Biochemist: What surface of the target, a DUF3846 domain-containing protein, does this minibinder cover?

The target sequence is: MAEIIKTNGTRQSVQPANGTDFTLKEMQAIVGGDIELVFLNETEIMVVNEEGKINDLAYNSAATRIFKENHPSVSDYIVGDVLVCDNKQIK

The starting binder is: DRERRQQLYVQLQRALQEFRLPEDDPETALAAVPGLSPAEAEVFRAAYEAFVEEIRAAGRPLSPDELYLLREAVGRRMREELRALQ

This is the structural model for those sequences.
């Protein structure tokens, strides 16, 4: 199951258009720019905007909570709209 | 060009994440990414070697968060070096 998590807190179920994996263009459209992968655990990846902090994208509290649940000793945070998906959905 | 570089970075970031050290060989990951220039391949080999060296230098198993931070640092360096090849 994959979700878009927006900075306003809304979470939206999504599926890749081909049924199996998200294309680069799909991921770029979701985050609004070039992407970076944030590996959450063995099965889940968060796709974020590569330049989100440089471009002052809004803090994403829901995404940051998910990140910290998976990496509790890492002092980092997430900005911008993100995609959370299974690692098999990104090739 | 820009799209190719983004796709390349995603593929190499995935490859770096999926290594089972010390058994894995960076050439296996490179073989799965067609069309790499020699300079791009060397950037990945350097990232792989830096990752392995840090794990060996630790002399103990790294925690999941320590591995996350190491991969993030190596991956950031790799991305910067790929951009510099432009």
């Amino acid at each position: 199951m994959a979700e878009i998590i927006k900075t306003n807190g809304t979470r939206q179920s999504v599926q890749p258009a081909n049924g199996t994996d998200f294309t680069l263009k799909e991921m770029q459209a979701i985050v609004g720019g070039d992407i970076e992968l944030v590996f959450l655990n063995e099965t889940e990846i968060m796709v974020v905007n590569e330049e989100g902090k440089i471009n002052d994208l809004a803090y994403n509290s829901a995404a940051t909570r998910i990140f910290k649940e998976n990496h509790p000793s890492v002092s980092d945070y997430i900005v911008g709209d993100v995609l959370v998906c299974d690692n098999k959905q990104i090739k | 060009d820009r799209e190719r570089r983004q796709q390349l970075y995603v593929q190499l970031q995935r490859a770096l994440q999926e290594f089972r050290l010390p058994e894995d060989d960076p050439e296996t990951a490179l073989a799965a990414v067609p069309g790499l220039s020699p300079a791009e391949a060397e950037v990945f080999r350097a990232a792989y070697e830096a990752f392995v060296e840090e794990i060996r230098a630790a002399g103990r198993p790294l925690s999941p968060d320590e591995l996350y931070l190491l991969r993030e640092a190596v991956g950031r360096r790799m991305r910067e070096e790929l951009r510099a090849l432009q």

Structural biologist: Its first and fourth helices cover a largely hydrophobic strand and the loops and helices nearby, a surface dotted with acidic side chains. The structures and binding effects are all model predictions, so experiments might show something different.

Biochemist: What happens in the first trial, D65K in helix 4?

Structural biologist: Computed binding goes down relative to the start. The binder's Asp65 hydrogen-bonds to His71 and Ser73 in a target loop. Lysine still touches Ser73 and Val74 there, but keeps only the bond to the Ser73 backbone, and the binder's Tyr68 and Leu69 lose some packing. The loop seems to suit a short acceptor, so aspartate stays.

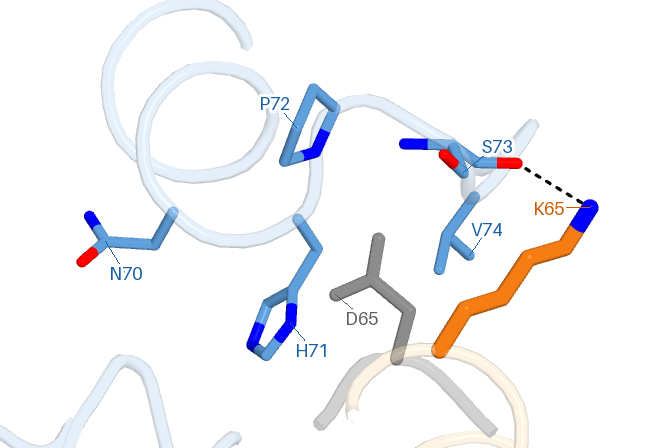
D65K beside the target's Asn70 through Val74, with the old side chain gray, the new one orange and target residues blue. These views use one predicted model apiece and draw its polar contacts as dashes; some don't hold up in repeat predictions, and the text doesn't count them.

Biochemist: And R83A, near the end of that helix?

Structural biologist: Predicted affinity is about the same. Alanine gives up a salt bridge to the target's Glu50, perhaps cheaply because the binder's Arg79 also pairs with that carboxylate. The start remains the running best.

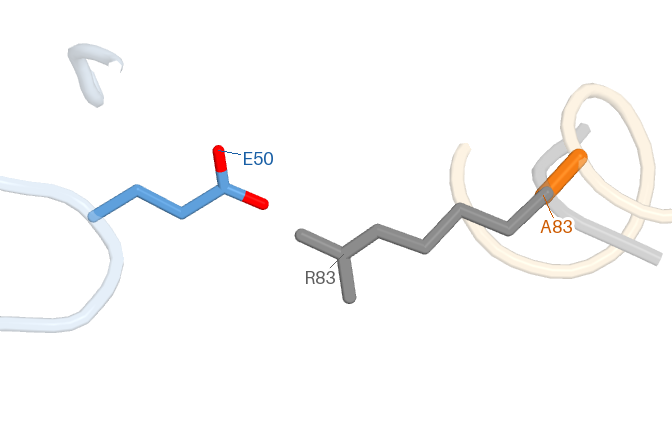
R83A with the target's Glu50.

Biochemist: What does Q17N do in helix 1?

Structural biologist: It is predicted to strengthen binding, and it enters the running best. Both amides rest against the target's Phe39. Asparagine is one methylene shorter and may fit more comfortably, but the contacts reveal no clear cause.

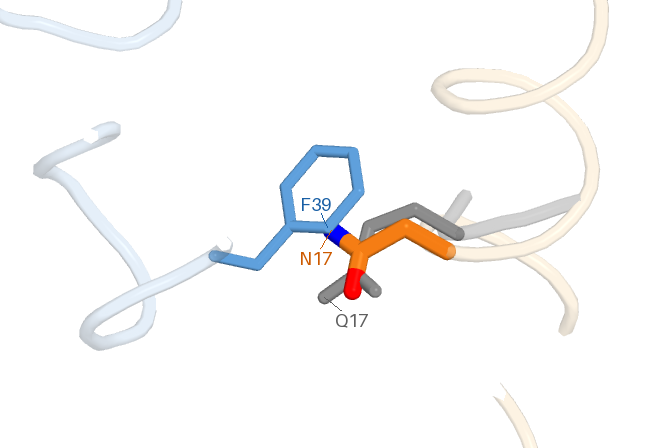
Q17N beside the target's Phe39.

Biochemist: How about Q13Y, one helical turn earlier?

Structural biologist: Predicted affinity falls. The binder's Gln13 lies against the target's Leu37 and Phe39 and hydrogen-bonds to the Leu37 backbone. Tyrosine keeps the packing without that bond. The binder's Tyr9 takes up a bond to the same backbone and its Val10 reaches Leu37, but its Arg14 leaves both Leu37 and Phe39. That exchange apparently doesn't pay, and glutamine stays.

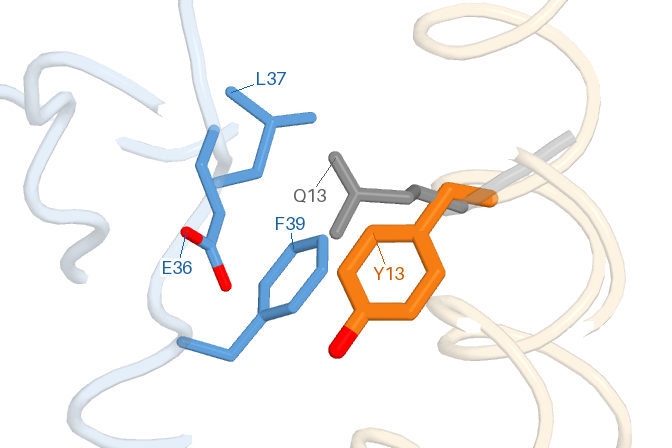
Q13Y with the target's Glu36, Leu37 and Phe39.

Biochemist: Back in helix 4, what comes of Y68I?

Structural biologist: Computed binding goes down sharply, so the binder keeps Tyr68. Its ring nestles among the target's Val38, Phe67, His71 and Val74, whereas isoleucine reaches only His71. The binder's Gln13 also loses its hold on the target's Leu37. Being hydrophobic is probably not enough here without the reach and breadth of a ring.

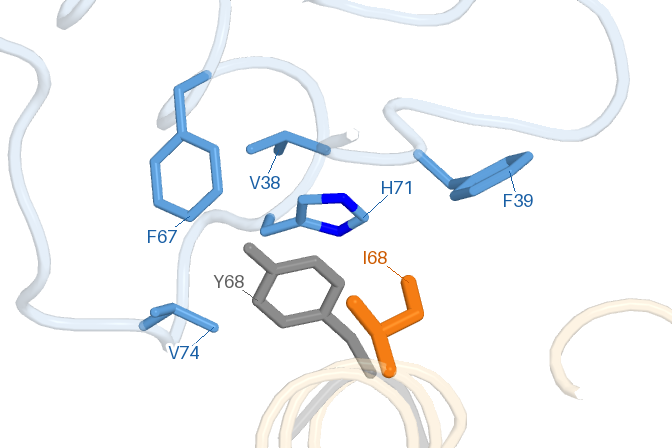
Y68I among the target's Val38, Phe39, Phe67, His71 and Val74.

Biochemist: And Q6Y, early in helix 1?

Structural biologist: That substitution is predicted to weaken binding and is dropped. Tyrosine still touches the target's Leu24 and Asp34, keeps a hydrogen bond to Glu50 and adds one to Asp34. However, glutamine's bond to the target's Ile35 backbone disappears, as do the contacts of the binder's Gln13 and Arg14 with the target's Leu37. Bonds to the strand's backbone may matter more than the new one.

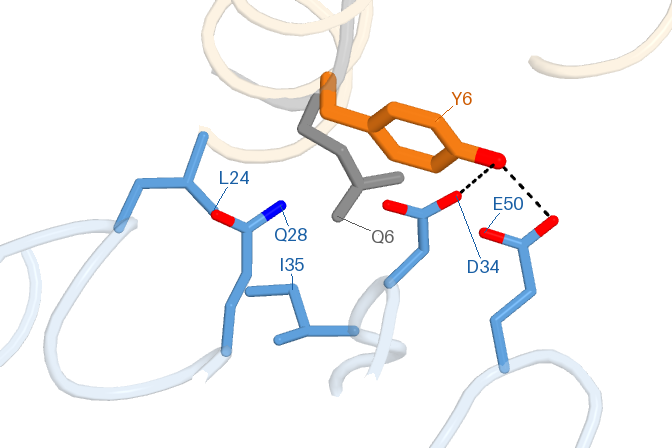
Q6Y with the target's Leu24, Gln28, Asp34, Ile35 and Glu50.

Biochemist: What does the charge reversal E72R do in helix 4?

Structural biologist: Predicted affinity rises. The binder's Glu72 sits close to the target's Glu36, one negative charge facing another. Arginine removes that pairing and forms a salt bridge with the target's Asp76. Either effect could contribute, and Arg72 joins Asn17 in the running best.

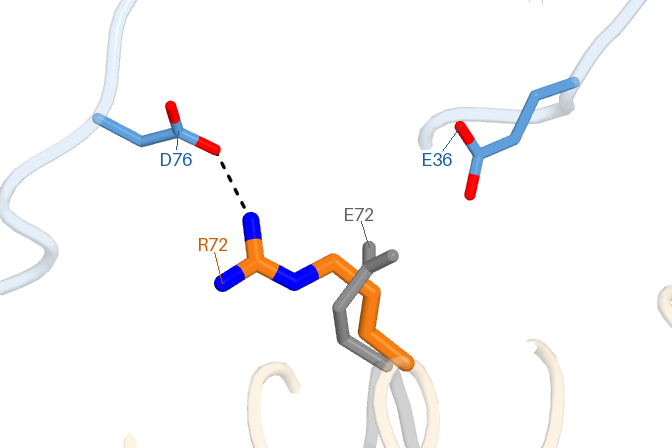
E72R with the target's Glu36 and Asp76.

Biochemist: What about A84R, farther along that helix?

Structural biologist: Computed binding hardly moves, and alanine stays. Neither residue makes lasting contact with the target, which suggests that extra positive charge needs a partner within reach to be useful.

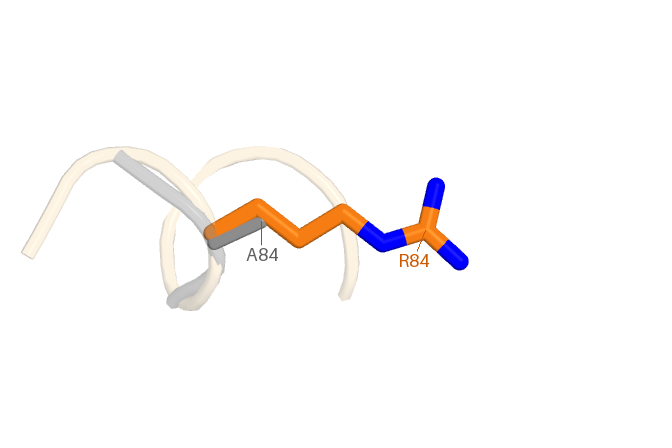
A84R, with no target residue near enough to draw.

Biochemist: And F51Y in helix 3?

Structural biologist: Predicted affinity holds level. Neither ring engages the target, so the added hydroxyl has no apparent partner across the interface. The running best retains phenylalanine.

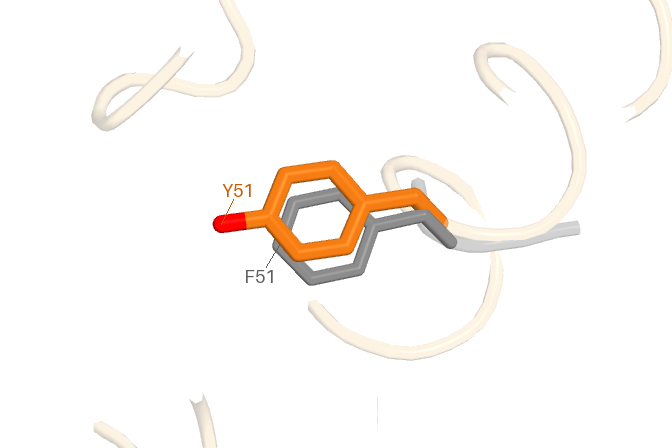
F51Y, with no target residue close enough to show.

Biochemist: How does E3N fare at the start of helix 1?

Structural biologist: It leaves computed binding essentially unchanged and isn't carried forward. The salt bridge to the target's Lys25 gives way to contact with its Leu24 and a hydrogen bond to its Gln28, while the binder's Arg2 settles against the target's Asp34. The gains may simply offset the loss.

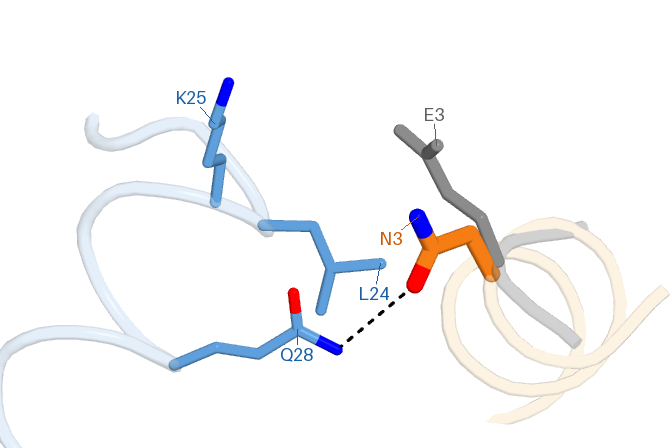
E3N near the target's Leu24, Lys25 and Gln28.

Biochemist: What about L30V in helix 2?

Structural biologist: Computed binding goes up a great deal, and Val30 is carried forward. Neither leucine nor valine has a stable contact with the target. Elsewhere, the binder's Tyr9 gains packing and a hydrogen bond with the target's Glu36, while the binder's Arg14 comes away from the target's Phe39. The smaller, branched side chain might shift how the helices settle, but that is an inference, and the contacts don't fully explain so large an effect.

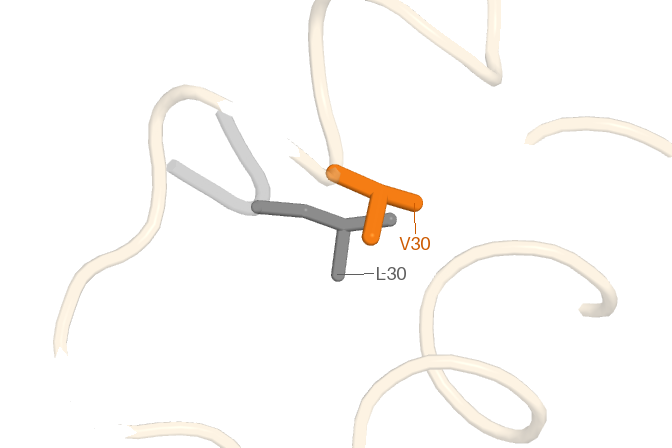
L30V, with no target residue within drawing range.

Biochemist: What does R76V do in helix 4?

Structural biologist: Predicted affinity falls steeply. In the running best, Arg76 forms a salt bridge with the target's Glu36. Short, uncharged valine cannot replace it, and the binder's Tyr9 loses its hydrogen bond to the same glutamate. That carboxylate probably needs its polar partners, so arginine stays.

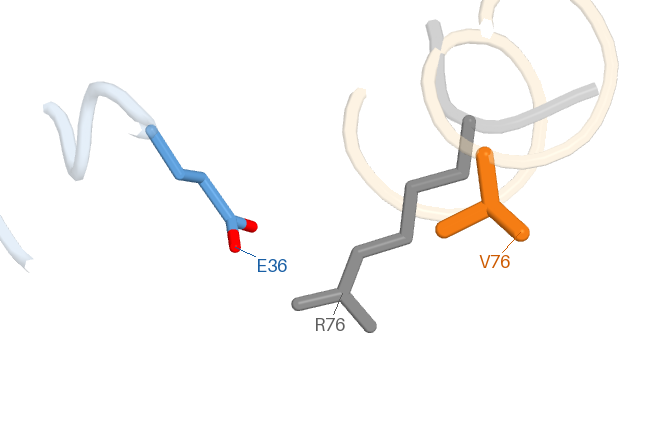
R76V with the target's Glu36.

Biochemist: And L69M in the same helix?

Structural biologist: There is no appreciable change in predicted binding. Both side chains lean on the target's Val74, so either flexible methionine or branched leucine seems adequate for this hydrophobic contact. Leucine is retained.

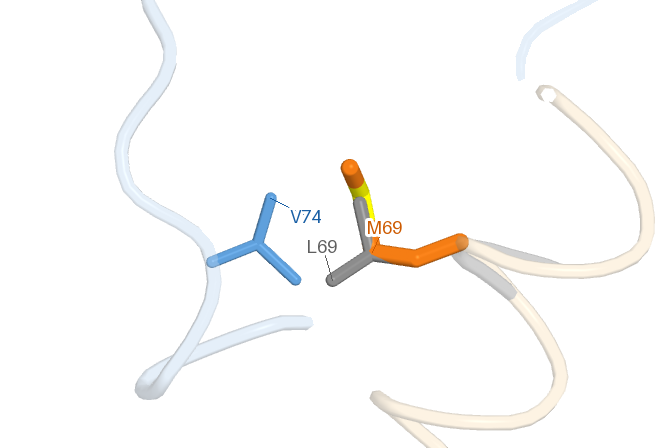
L69M beside the target's Val74.

Biochemist: Returning to helix 1, what happens with Q13M?

Structural biologist: It is predicted to weaken binding greatly. The binder's Gln13 now touches the target's Glu36, Leu37 and Phe39, but methionine keeps only Phe39 and lacks the amide that bonds to the Leu37 backbone. The binder's Tyr9 switches its hydrogen bond from Glu36 to that backbone, and its Val10 and Arg14 lose packing on the strand. Together with the tyrosine trial, this points to the amide as the useful feature, and glutamine stays.

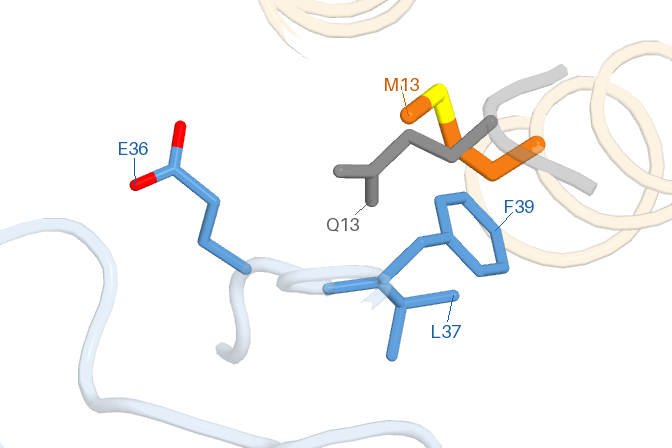
Q13M with the target's Glu36, Leu37 and Phe39.

Biochemist: How about R2M, at the tip of that helix?

Structural biologist: Computed binding stays about where it is. The salt bridge to the target's Asp34 disappears, and methionine finds no lasting partner. An ion pair at a helix end may be too exposed to water to add much. The running best is unchanged.

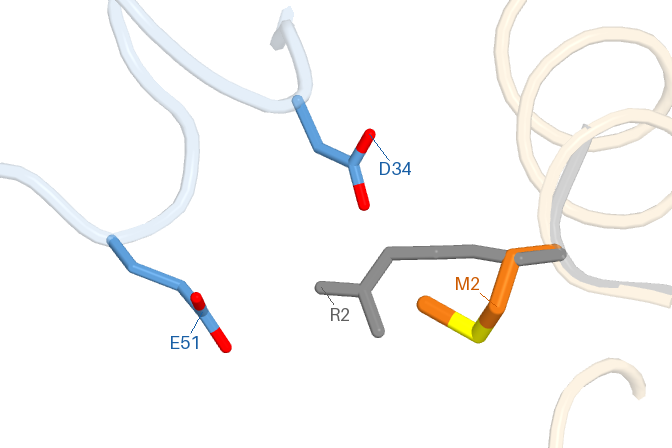
R2M near the target's Asp34 and Glu51.

Biochemist: And R14V, farther into helix 1?

Structural biologist: Predicted affinity falls, so the binder keeps Arg14. It lies against the target's Leu37 and Ile90 and hydrogen-bonds to the target backbone at Asn87 and Ile90. Valine only grazes the target's Leu37, Phe39 and Ile90, probably lacking both the length and the donor groups this site calls for.

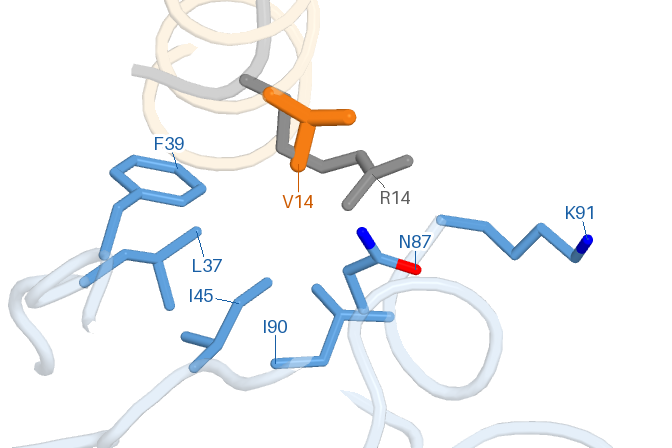
R14V among the target's Leu37, Phe39, Ile45, Asn87, Ile90 and Lys91.

Biochemist: What comes of R20I, in the loop after helix 1?

Structural biologist: Computed binding goes down by a wide margin, and the substitution is discarded. Arginine merely brushes the target's Glu42, and isoleucine makes no persistent contact, which hardly explains the size of the drop. The binder's Tyr9 does lose its packing and hydrogen bond with the target's Glu36, so the effect may be indirect.

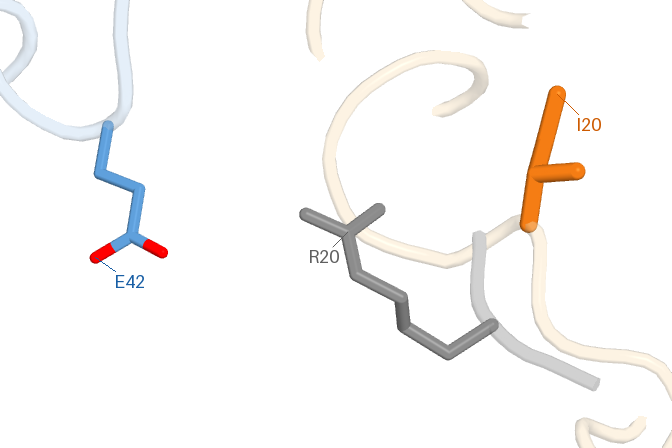
R20I near the target's Glu42.

Biochemist: What does R76E do in helix 4?

Structural biologist: It is predicted to weaken binding severely. The salt bridge to the target's Glu36 becomes a meeting of like charges, and the binder's Tyr9 loses contact with that glutamate. Since neutral valine also fares far worse than arginine, losing the bridge probably matters even without repulsion. The binder keeps Arg76.

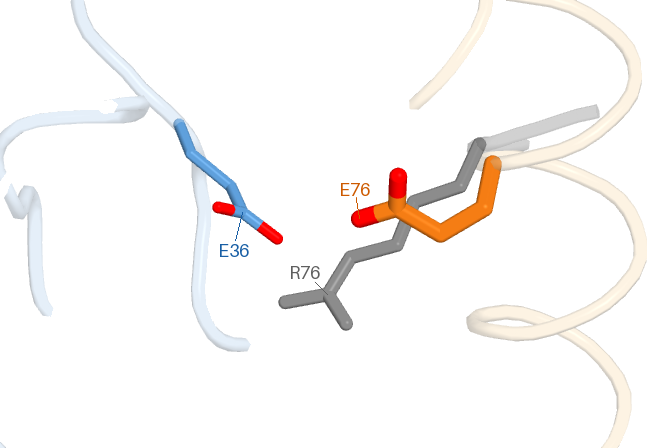
R76E with the target's Glu36.

Biochemist: And E3M in helix 1?

Structural biologist: Predicted affinity is much the same, so glutamate remains. Methionine trades the salt bridge with the target's Lys25 for packing against that lysine and the neighbouring Leu24. With asparagine also tolerated, this position appears to accept quite different chemistries.

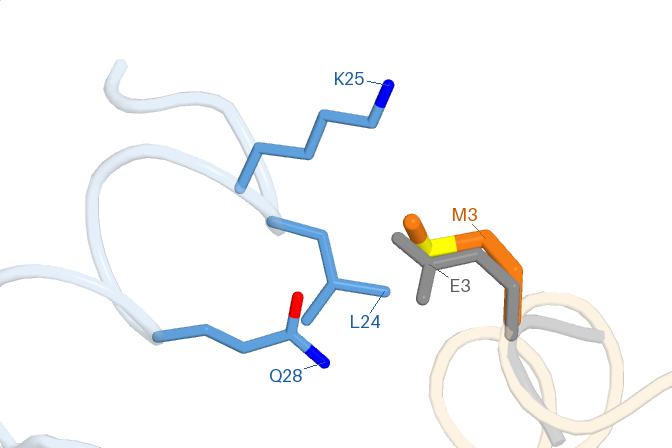
E3M near the target's Leu24, Lys25 and Gln28.

Biochemist: Which design is best overall?

Structural biologist: The one carrying Q17N, L30V and E72R, whose predicted affinity is far above that of the start and whose interface is modelled with confidence.

Its sequence is: DRERRQQLYVQLQRALNEFRLPEDDPETAVAAVPGLSPAEAEVFRAAYEAFVEEIRAAGRPLSPDELYLLRRAVGRRMREELRALQ

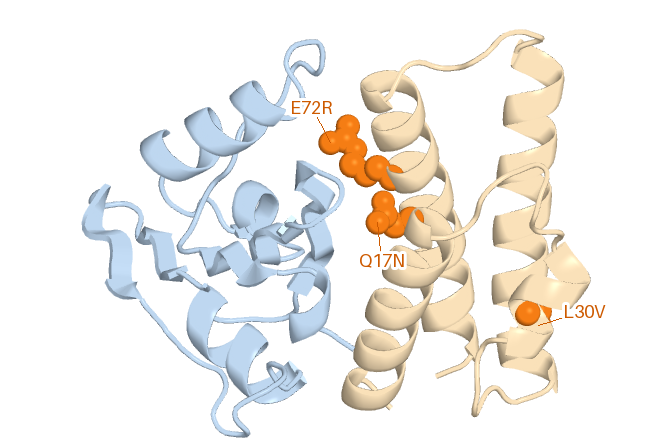
The whole final complex, with the target pale blue, the binder pale orange and the side chains changed by Q17N, L30V and E72R as orange spheres.

Biochemist: So what does this target want from a binder?

Structural biologist: Along helix 1, the predictions favor glutamines at positions 6 and 13 to hydrogen-bond to the target strand's backbone, a long Arg14 to reach the target backbone at Asn87 and Ile90, and asparagine over glutamine at 17, beside the target's Phe39. Along helix 4, they favor a short acidic Asp65 for the target's His71 and Ser73, an aromatic Tyr68 for the hydrophobic patch beside them, and arginines at 72 and 76 for the target's Asp76 and Glu36.

They also favor the binder's Val30 and Arg20, possibly because both help its Tyr9 meet the target's Glu36. Binder positions 2, 3, 51, 69, 83 and 84 tolerate the substitutions tried. What the predictions argue against is placing acids near the target's Glu36, replacing the backbone-binding side chains of helix 1 with aromatic or aliphatic ones, putting lysine at binder position 65, or trading the ring at 68 for a smaller branched side chain.